# Fitting an antibody to a patchwork of charge and grease

How do you grip a surface where charged side chains sit right beside oily ones? Covering the oily patches pushes water away, but any charge buried along with them needs a new partner. That is the problem posed by this site of helices, loops and strand edges on a thiamine-binding protein domain-containing protein from Bacteroidota.

The target sequence: MEKQVTAEMSFFPVQTGDYKSEINKAIEIIRGFNLEYKIGLLSTTVRGDQTLIFKMVYKVFSSMDEQCKFVLSVKYSNLPL

The starting antibody Fv: VH: EVQLLESGGGLVQPGGSLRLSCAASGFTFSDSDMSWVRQAPGKGLEWVSAISISGILTYYADSVKGRFTISRDNSKNTLYLQMNSLRAEDTAVYYCVKKDNVMGSDDPDDGESWGRGTTVTVSS VL: QSVLTQPPSVSEAPGQRVTIACSGSSSITGYYPVSWYQQLPGKAPTLLIYYNDRRPSGVSDRFSGSKSGTSASLAISGLQSEDEADYYCAARDDSTESFVFGGGTKVTVL

Computed backbone of the complex, before any changes:
């Protein structure tokens, strides 16, 4: 049974002078999952299958861990949108 | 109107090289992921390669890894596919594909567009 | 085997409904949304359905998509002669971090 989850993600690079570049890399990783998303002023919201949403968040973290130091904040919701 | 115009196909011997180009217009090229899809004569569609909006992420089908290189020049609105060490099984029509952000847009219209294709024939 | 499986052909009379199955694995159709493409004879493919069941602007509501588990389905209702085409399902493949197409289904209008 397909369960839909929404994740609101805020990616904060630290210890870098080019934080915009690191944010853009994180967004490009999210886009690669071919899921419904919306880039907002302070966060990116992604909706999809529960398993895939958690895989996507893991992929963002593990891939960006090789790029910079950061804080990744995520809220998950099972509410219909 | 989105337009994708492929070029650079032709006849080449096995082991040869070709560079495909795709000239894009009618949309903001730098906001779209792009891909190449091919279709051998009388066969189905086969995804070949994809590239992210900045070009930092590239992806390849196993059948072409190490031989093909996807790239883009956002200042020229052009997508490329460098094809080296060509084999007979690479013979196909190659389509340029705009992968739209329909899922990430507040105006989700006409999300994906395909070019008319360019033909690559690898034959002795 | 790890690819998307479609029947090679389906046929039905004009005005009838035809369905095309697309079977994959949990790493493909189990998690990822499915798209459907129509390829008219001699033409480039066009997107018909995305995100399992959504239609791009300009696509007739005679085309509908669905997904249950690892299986997706395209339905064409009110079948017309201009629907004779090859139809492909597609989805992201987790194992290759790439995109894959099904083998295609030829729809014939009797």
């Amino acid at each position: 049974m397909e369960k839909q989850v929404t994740a609101e993600m805020s990616f904060f690079p630290v210890q870098t002078g080019d934080y915009k570049s690191e944010i853009n890399k994180a967004i490009e990783i999210i886009r690669g999952f071919n899921l419904e998303y919306k880039i907002g002023l302070l966060s990116t919201t992604v909706r999809g299958d529960q398993t895939l949403i958690f895989k996507m968040v893991y992929k963002v973290f593990s891939s960006m861990d090789e790029q910079c130091k950061f804080v990744l904040s995520v809220k998950y919701s099972n509410l219909p949108l | 109107e989105v337009q994708l115009l492929e070029s650079g196909g032709g006849l080449v011997q096995p082991g040869g090289s070709l560079r495909l180009s795709c000239a894009a217009s009618g949309f903001t090229f730098s906001d779209s992921d792009m891909s190449w899809v091919r279709q051998a004569p009388g066969k189905g569609l086969e995804w070949v390669s994809a590239i992210s909006i900045s070009g930092i992420l590239t992806y390849y089908a196993d059948s072409v890894k190490g031989r093909f290189t996807i790239s883009r020049d956002n200042s020229k609105n052009t997508l490329y596919l460098q094809m080296n060490s060509l084999r007979a099984e690479d013979t196909a029509v190659y389509y340029c594909v705009k992968k739209d952000n329909v899922m990430g847009s507040d105006d989700p219209d006409d999300g994906e567009s395909w070019g008319r294709g360019t033909t690559v024939t690898v034959s002795s | 085997q790890s690819v998307l499986t479609q029947p090679p052909s389906v046929s039905e009379a004009p005005g009838q409904r035809v369905t095309i199955a697309c079977s994959g694995s949990s790493s493909i159709t189990g998690y990822y949304p499915v798209s459907w493409y129509q390829q008219l004879p001699g033409k480039a493919p066009t997107l018909l359905i995305y995100y399992n069941d959504r239609r791009p602007s300009g696509v007739s509501d005679r085309f509908s998509g669905s997904k249950s588990g690892t299986s997706a389905s395209l339905a064409i209702s009110g079948l017309q002669s201009e629907d004779e085409a090859d139809y492909y399902c597609a989805a992201r493949d987790d194992s290759t971090e790439s995109f894959v197409f099904g083998g295609g289904t030829k729809v014939t209008v009797l």

HC and LC mark the binder's heavy and light chains, numbered sequentially along each chain. Every structure and binding outcome here is computed, and none comes from an assay. Each round is compared with the working design, the best one so far.

## Round 1

Q: HC Ile56, in CDR-H2, rests against target Lys25 and Glu28, while HC Met103, in CDR-H3, meets target Glu36. Does HC Ile56→Tyr/Met103→Leu impair binding?

A: No, predicted binding improves greatly, and both changes enter the working design. Tyr56 spans target Lys25, Ile29 and Gln67. Leu103 lies along the target's Asn34–Glu36 loop and makes a backbone hydrogen bond with target Tyr37. Both plausibly fit the surface better, though their contributions cannot be separated.

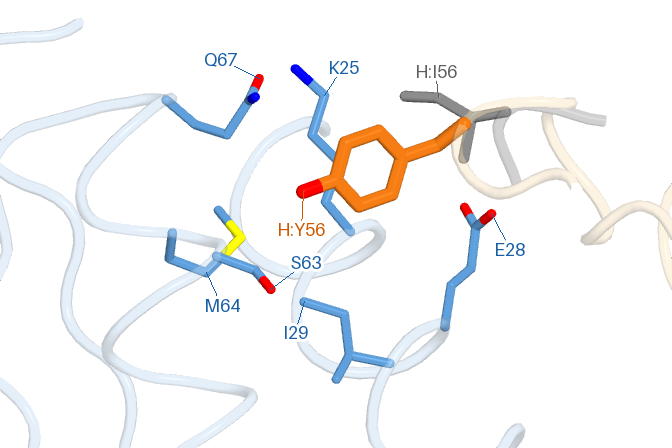
HC Ile56→Tyr near target Lys25, Ile29 and Gln67, with the old side chain gray, the new one orange and target residues blue. These views use one predicted model apiece and draw its polar contacts as dashes; the discussion ignores those that don't recur across predictions.

## Round 2

Q: LC Glu97, in CDR-L3, forms a salt bridge with target Lys59. Is a colleague right to think LC Glu97→Asp binds more poorly?

A: No, predicted binding is comparable, and Glu97 stays. The shorter Asp hardly reaches the lysine, suggesting that this bridge is worth little.

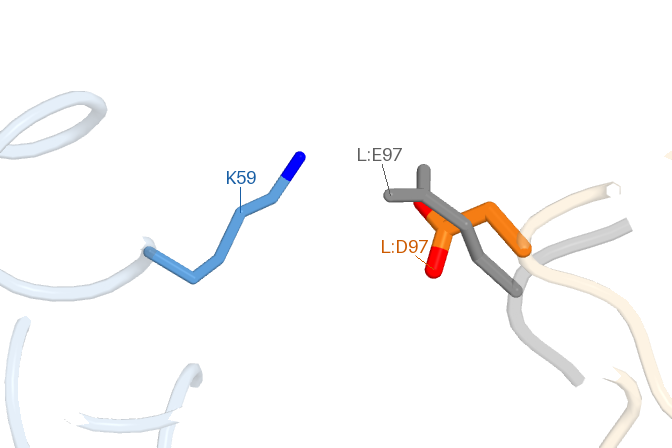
LC Glu97→Asp beside target Lys59.

## Round 3

Q: HC Ser54 hydrogen-bonds to target Glu28 through both backbone and hydroxyl, and LC Glu97 pairs with target Lys59. Does HC Ser54→Val/LC Glu97→Asp compromise binding?

A: Yes, severely, in the prediction. Val54 keeps only the backbone bond, and Asp97 has no stable contact. Since Asp97 alone was harmless, valine is the likely cause: it puts a branched, oily group beside a carboxylate.

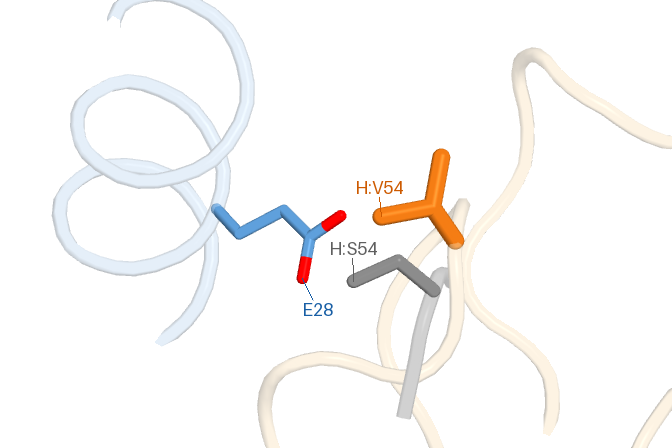
HC Ser54→Val beside target Glu28.

## Round 4

Q: HC Tyr56 covers target Lys25, Ile29 and Gln67. Would HC Tyr56→Asp hurt how the binder sticks?

A: Yes, it's predicted to hurt badly. No reliable bound arrangement emerges, so there are no contacts to read. A short, charged side chain is presumably a poor cover for target Ile29.

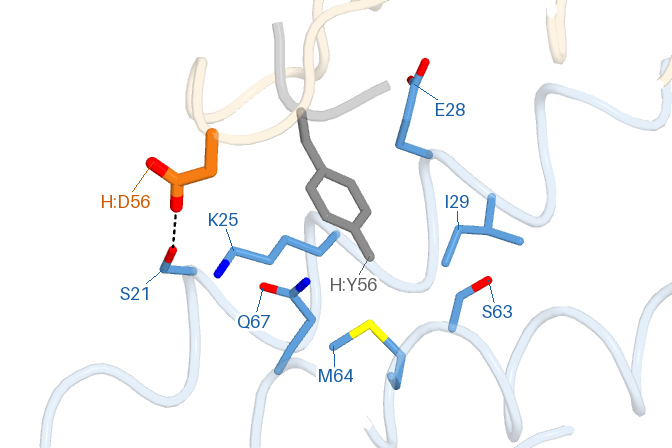
HC Tyr56→Asp with target Lys25, Glu28, Ile29 and Gln67.

## Round 5

Q: HC Asp106 only grazes target Ile39. LC Tyr51, in CDR-L2, lies against target Leu35 and Glu36 and hydrogen-bonds to the latter's backbone. Weaker or stronger with HC Asp106→Glu/LC Tyr51→Lys?

A: Weaker, as modelled, so neither is kept. Glu106 remains marginal, while Lys51 touches Glu36 without forming a salt bridge and loses Leu35 and the hydrogen bond. HC Leu103 also loses much of its hold. Disruption along this loop may explain the drop, but neither change is isolated.

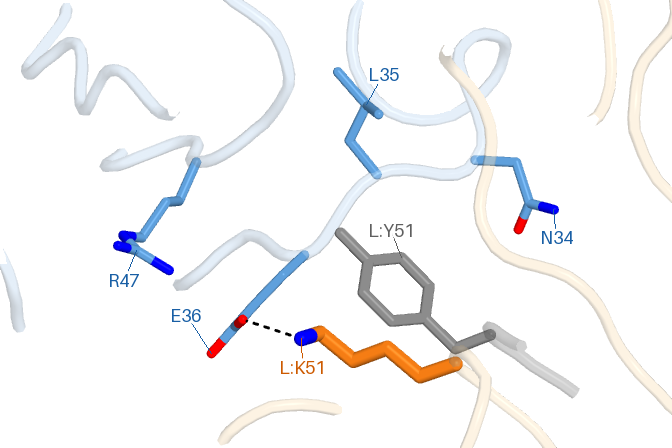
LC Tyr51→Lys near target Leu35 and Glu36.

## Round 6

Q: HC Asp33, in CDR-H1, forms a salt bridge with target Arg31, and HC Ser54 holds target Glu28. Hypothetically, would HC Asp33→Asn/Ser54→Thr make binding worse or better?

A: Far worse, by prediction. Neutral Asn33 nearly loses the arginine, although HC Asp100 picks it up. Thr54 keeps a side-chain hydrogen bond to Glu28 but loses the backbone one. Either change could be responsible; threonine, like valine, may be too branched for this spot.

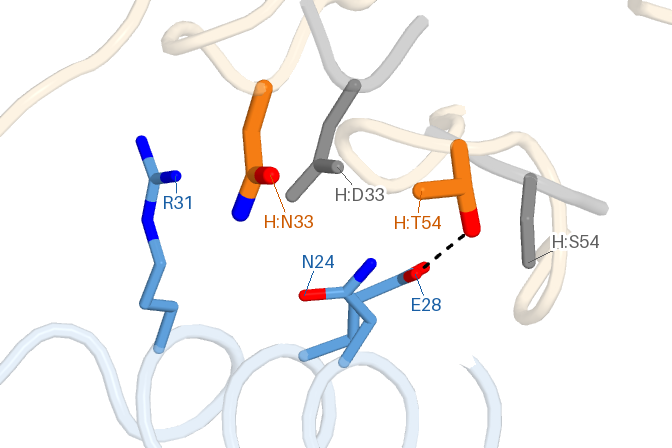
HC Asp33→Asn/Ser54→Thr with target Glu28 and Arg31.

## Round 7

Q: In CDR-L1, LC Tyr31 rests on target Asp49, Thr51 and Leu52, and LC Pro33 skims target Asn34 and Leu35. Does LC Tyr31→Gly/Pro33→Glu impair binding?

A: Yes, predicted binding is impaired, and both are dropped. Neither new residue makes more than a glancing contact. Lost packing, a looser loop or an acid near target Leu35 could each contribute.

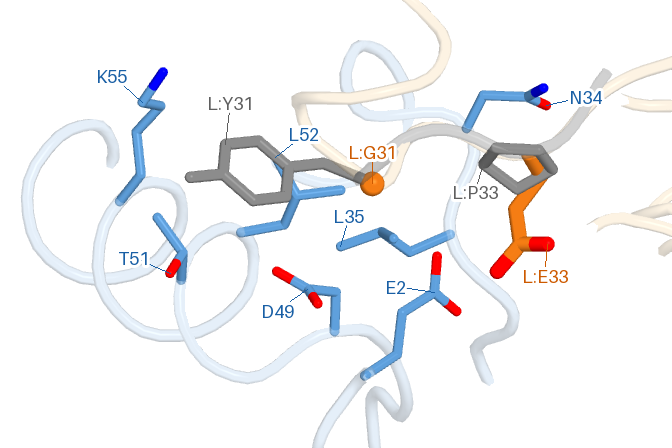
LC Tyr31→Gly/Pro33→Glu near target Leu35, Asp49, Thr51 and Leu52.

## Round 8

Q: HC Ile53 leans on target Glu28, and LC Tyr31 on target Asp49, Thr51 and Leu52. Is it true that HC Ile53→Thr/LC Tyr31→Arg binds more poorly?

A: No, it is predicted to bind more strongly, and both changes are carried forward. Arg31 keeps the tyrosine's contacts and adds a salt bridge with Asp49. Thr53 sits lightly by target Glu28 and Arg31, where a polar group may be more comfortable. Either could supply the gain.

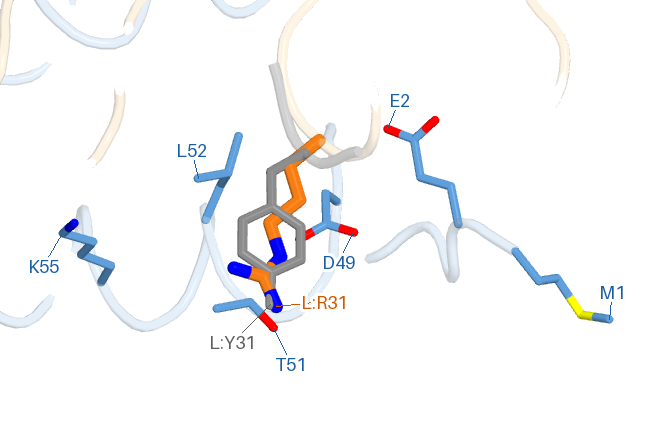
LC Tyr31→Arg with target Asp49, Thr51 and Leu52.

## Round 9

Q: HC Leu57 contacts target Glu28 and Ile29, and LC Tyr51 holds target Leu35 and Glu36. Does HC Leu57→Ile/LC Tyr51→Leu compromise binding?

A: No, it roughly matches the working design in the prediction, and is not adopted. Ile57 keeps the same partners. Leu51 retains only Glu36, but LC Tyr32 now reaches Leu35, perhaps compensating. The backbone bonds from LC Tyr51 and HC Leu103 both vanish, so neither looks indispensable.

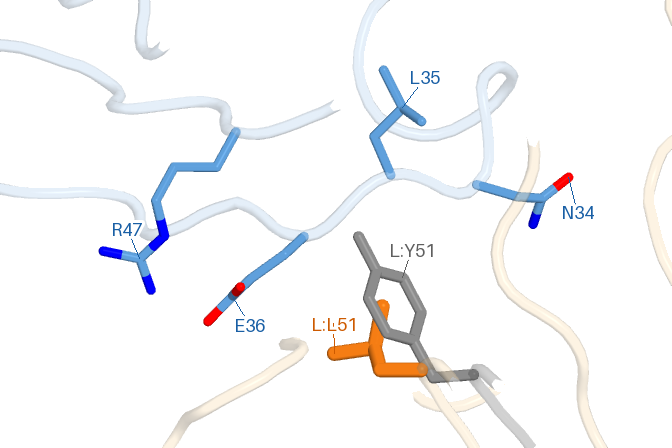
LC Tyr51→Leu near target Leu35 and Glu36.

## Round 10

Q: HC Asp31, in CDR-H1, just brushes target Arg31. Would HC Asp31→Arg hurt binding?

A: No, likely no real effect is the prediction, and Asp31 stays. The new arginine is equally peripheral, probably too exposed to water for the charge reversal to matter.

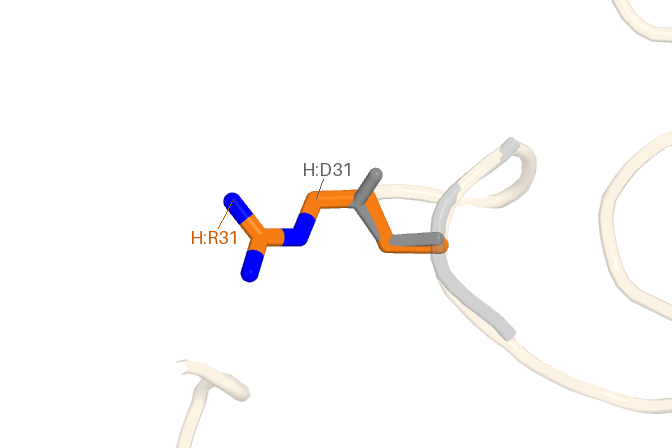
HC Asp31→Arg, with no target residue close enough to be drawn.

## Round 11

Q: HC Tyr56 still bridges target Lys25, Ile29 and Gln67. Weaker or stronger with HC Tyr56→Gln?

A: Much weaker, as computed. Gln56 reaches only Lys25, and CDR-H3 loses hydrogen bonds to target Arg31 and Tyr37. Together with the Asp result, this suggests the position needs a broad, largely nonpolar face.

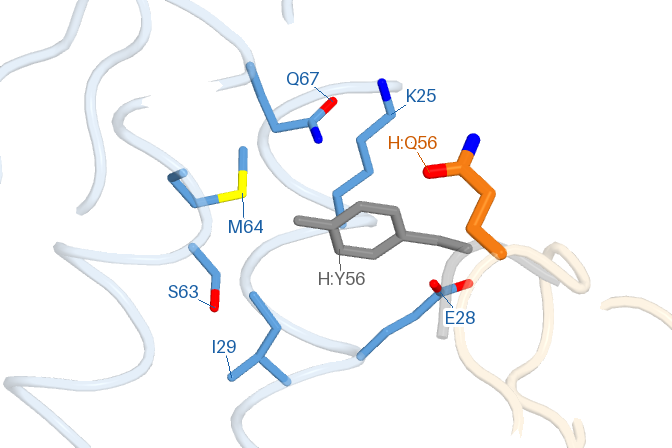
HC Tyr56→Gln with target Lys25, Ile29 and Gln67.

## Round 12

Q: LC Glu97 remains paired with target Lys59. Would LC Glu97→Gln make binding worse or better?

A: Neither, in the model, so Glu97 is retained. Gln97 finds no lasting partner. As with Asp, losing the bridge costs little, perhaps because water serves the lysine equally well.

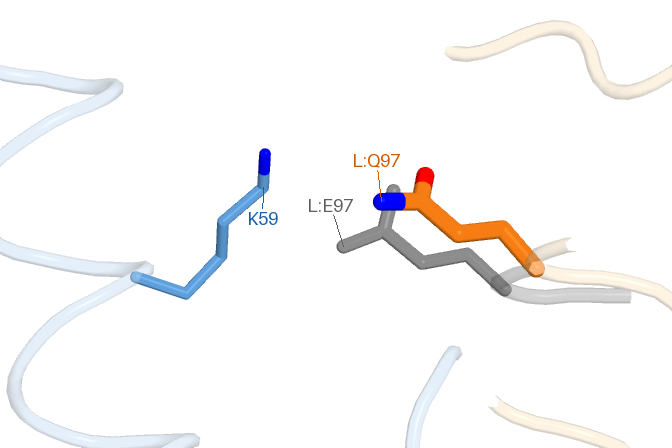
LC Glu97→Gln beside target Lys59.

## Round 13

Q: LC Arg31 lies across target Thr51 and Leu52 and pairs with target Asp49. Does LC Arg31→Gly impair binding?

A: No, predicted binding is left intact, though Arg31 stays in the working design. Glycine gives up the packing and the bridge, while LC Lys67 gains a bridge to target Glu2 that may compensate. This cautions against crediting arginine for round 8, or blaming glycine alone for round 7.

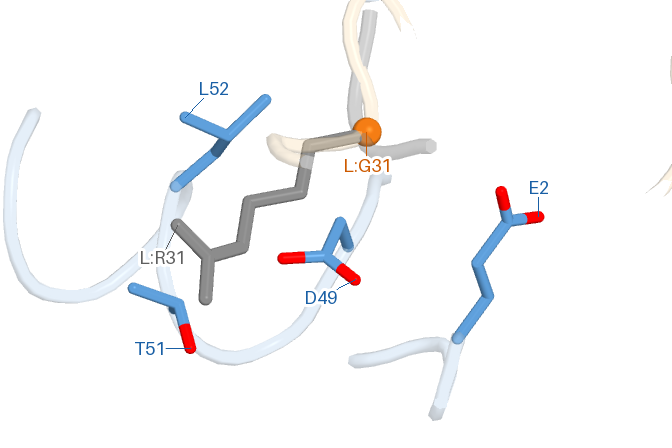
LC Arg31→Gly near target Glu2, Asp49, Thr51 and Leu52.

## Round 14

Q: LC Gly30, in CDR-L1, has only a faint contact with target Glu2. Would a colleague be right that LC Gly30→Asn binds more poorly?

A: No, predicted binding is stronger, and Asn30 joins the working design. It has no stable target contact to explain the gain. However, LC Arg31 adds a hydrogen bond to target Thr51 and LC Arg92 settles against target Gly32, so it may act through loop shape.

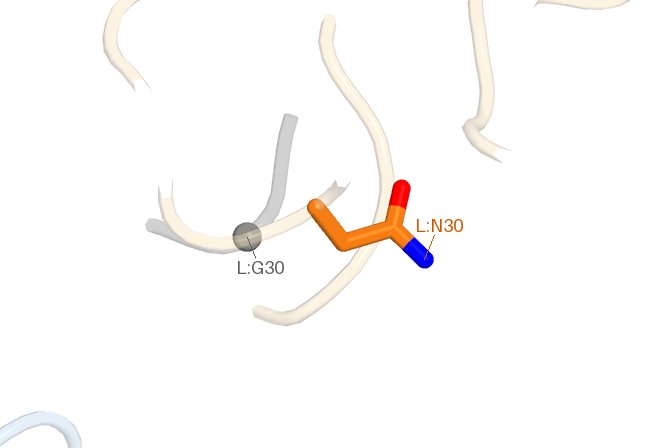
LC Gly30→Asn, with no target residue near enough to be drawn.

## Round 15

Q: HC Leu57 touches target Glu28 and Ile29, while LC Tyr51 meets target Leu35 and bonds to the backbone of target Glu36. Does HC Leu57→Phe/LC Tyr51→Phe compromise binding?

A: Yes, predicted binding weakens, and neither is kept. Phe57 extends to target Lys25 while HC Tyr56 loses Ile29, hinting at crowding. Phe51 lies against Leu35 and Glu36 without the hydrogen bond, though round 9 tolerated that loss. The blame cannot be assigned.

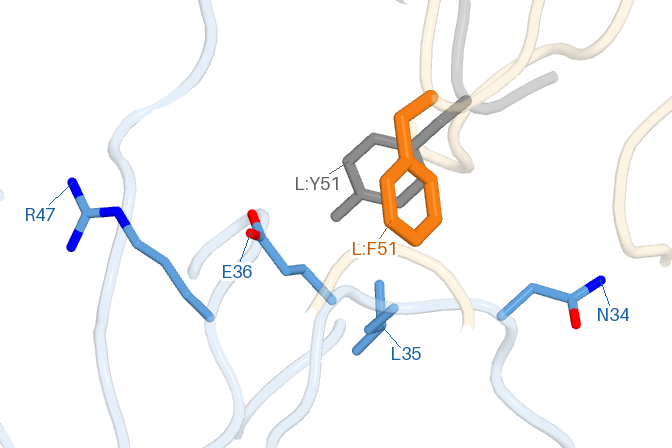
LC Tyr51→Phe near target Leu35 and Glu36.

## What this target wants

The best design comes from round 14 and carries HC Ile53→Thr/Ile56→Tyr/Met103→Leu and LC Gly30→Asn/Tyr31→Arg. It is predicted to bind far better than the start, with a confidently modelled interface.

The final sequence: VH: EVQLLESGGGLVQPGGSLRLSCAASGFTFSDSDMSWVRQAPGKGLEWVSAISTSGYLTYYADSVKGRFTISRDNSKNTLYLQMNSLRAEDTAVYYCVKKDNVLGSDDPDDGESWGRGTTVTVSS VL: QSVLTQPPSVSEAPGQRVTIACSGSSSITNRYPVSWYQQLPGKAPTLLIYYNDRRPSGVSDRFSGSKSGTSASLAISGLQSEDEADYYCAARDDSTESFVFGGGTKVTVL

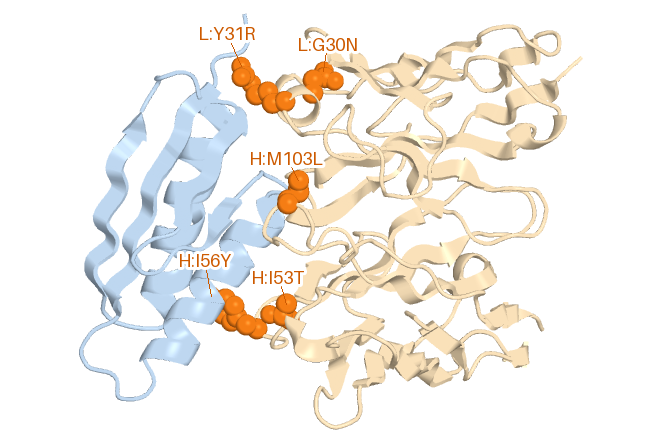
The whole final complex, with the target pale blue, the binder pale orange and side chains that differ from the start as orange spheres.

The predictions most clearly favor a broad aromatic at HC 56, covering target Ile29 between Lys25 and Gln67, with a moderately sized aliphatic beside it at HC 57. They favor hydroxyls around target Glu28, from HC Ser52, Thr53 and especially Ser54. Keeping the acid at HC 33 opposite target Arg31 looks prudent, although it was never changed alone.

Along the target's Asn34–Glu36 loop, the favored design uses HC Leu103 with LC Pro33 and Tyr51, plus LC Arg54 to pair with Glu36. LC Asn30 appears to help indirectly, while HC 31, LC 31 and LC 97 tolerate the single changes tried.

The predictions argue against Asp or Gln at HC 56 and branched residues at HC 54, and more tentatively against Phe at HC 57, Lys at LC 51 and Glu at LC 33. They favor covering the oily patch and satisfying target Glu28 over collecting salt bridges at the rim.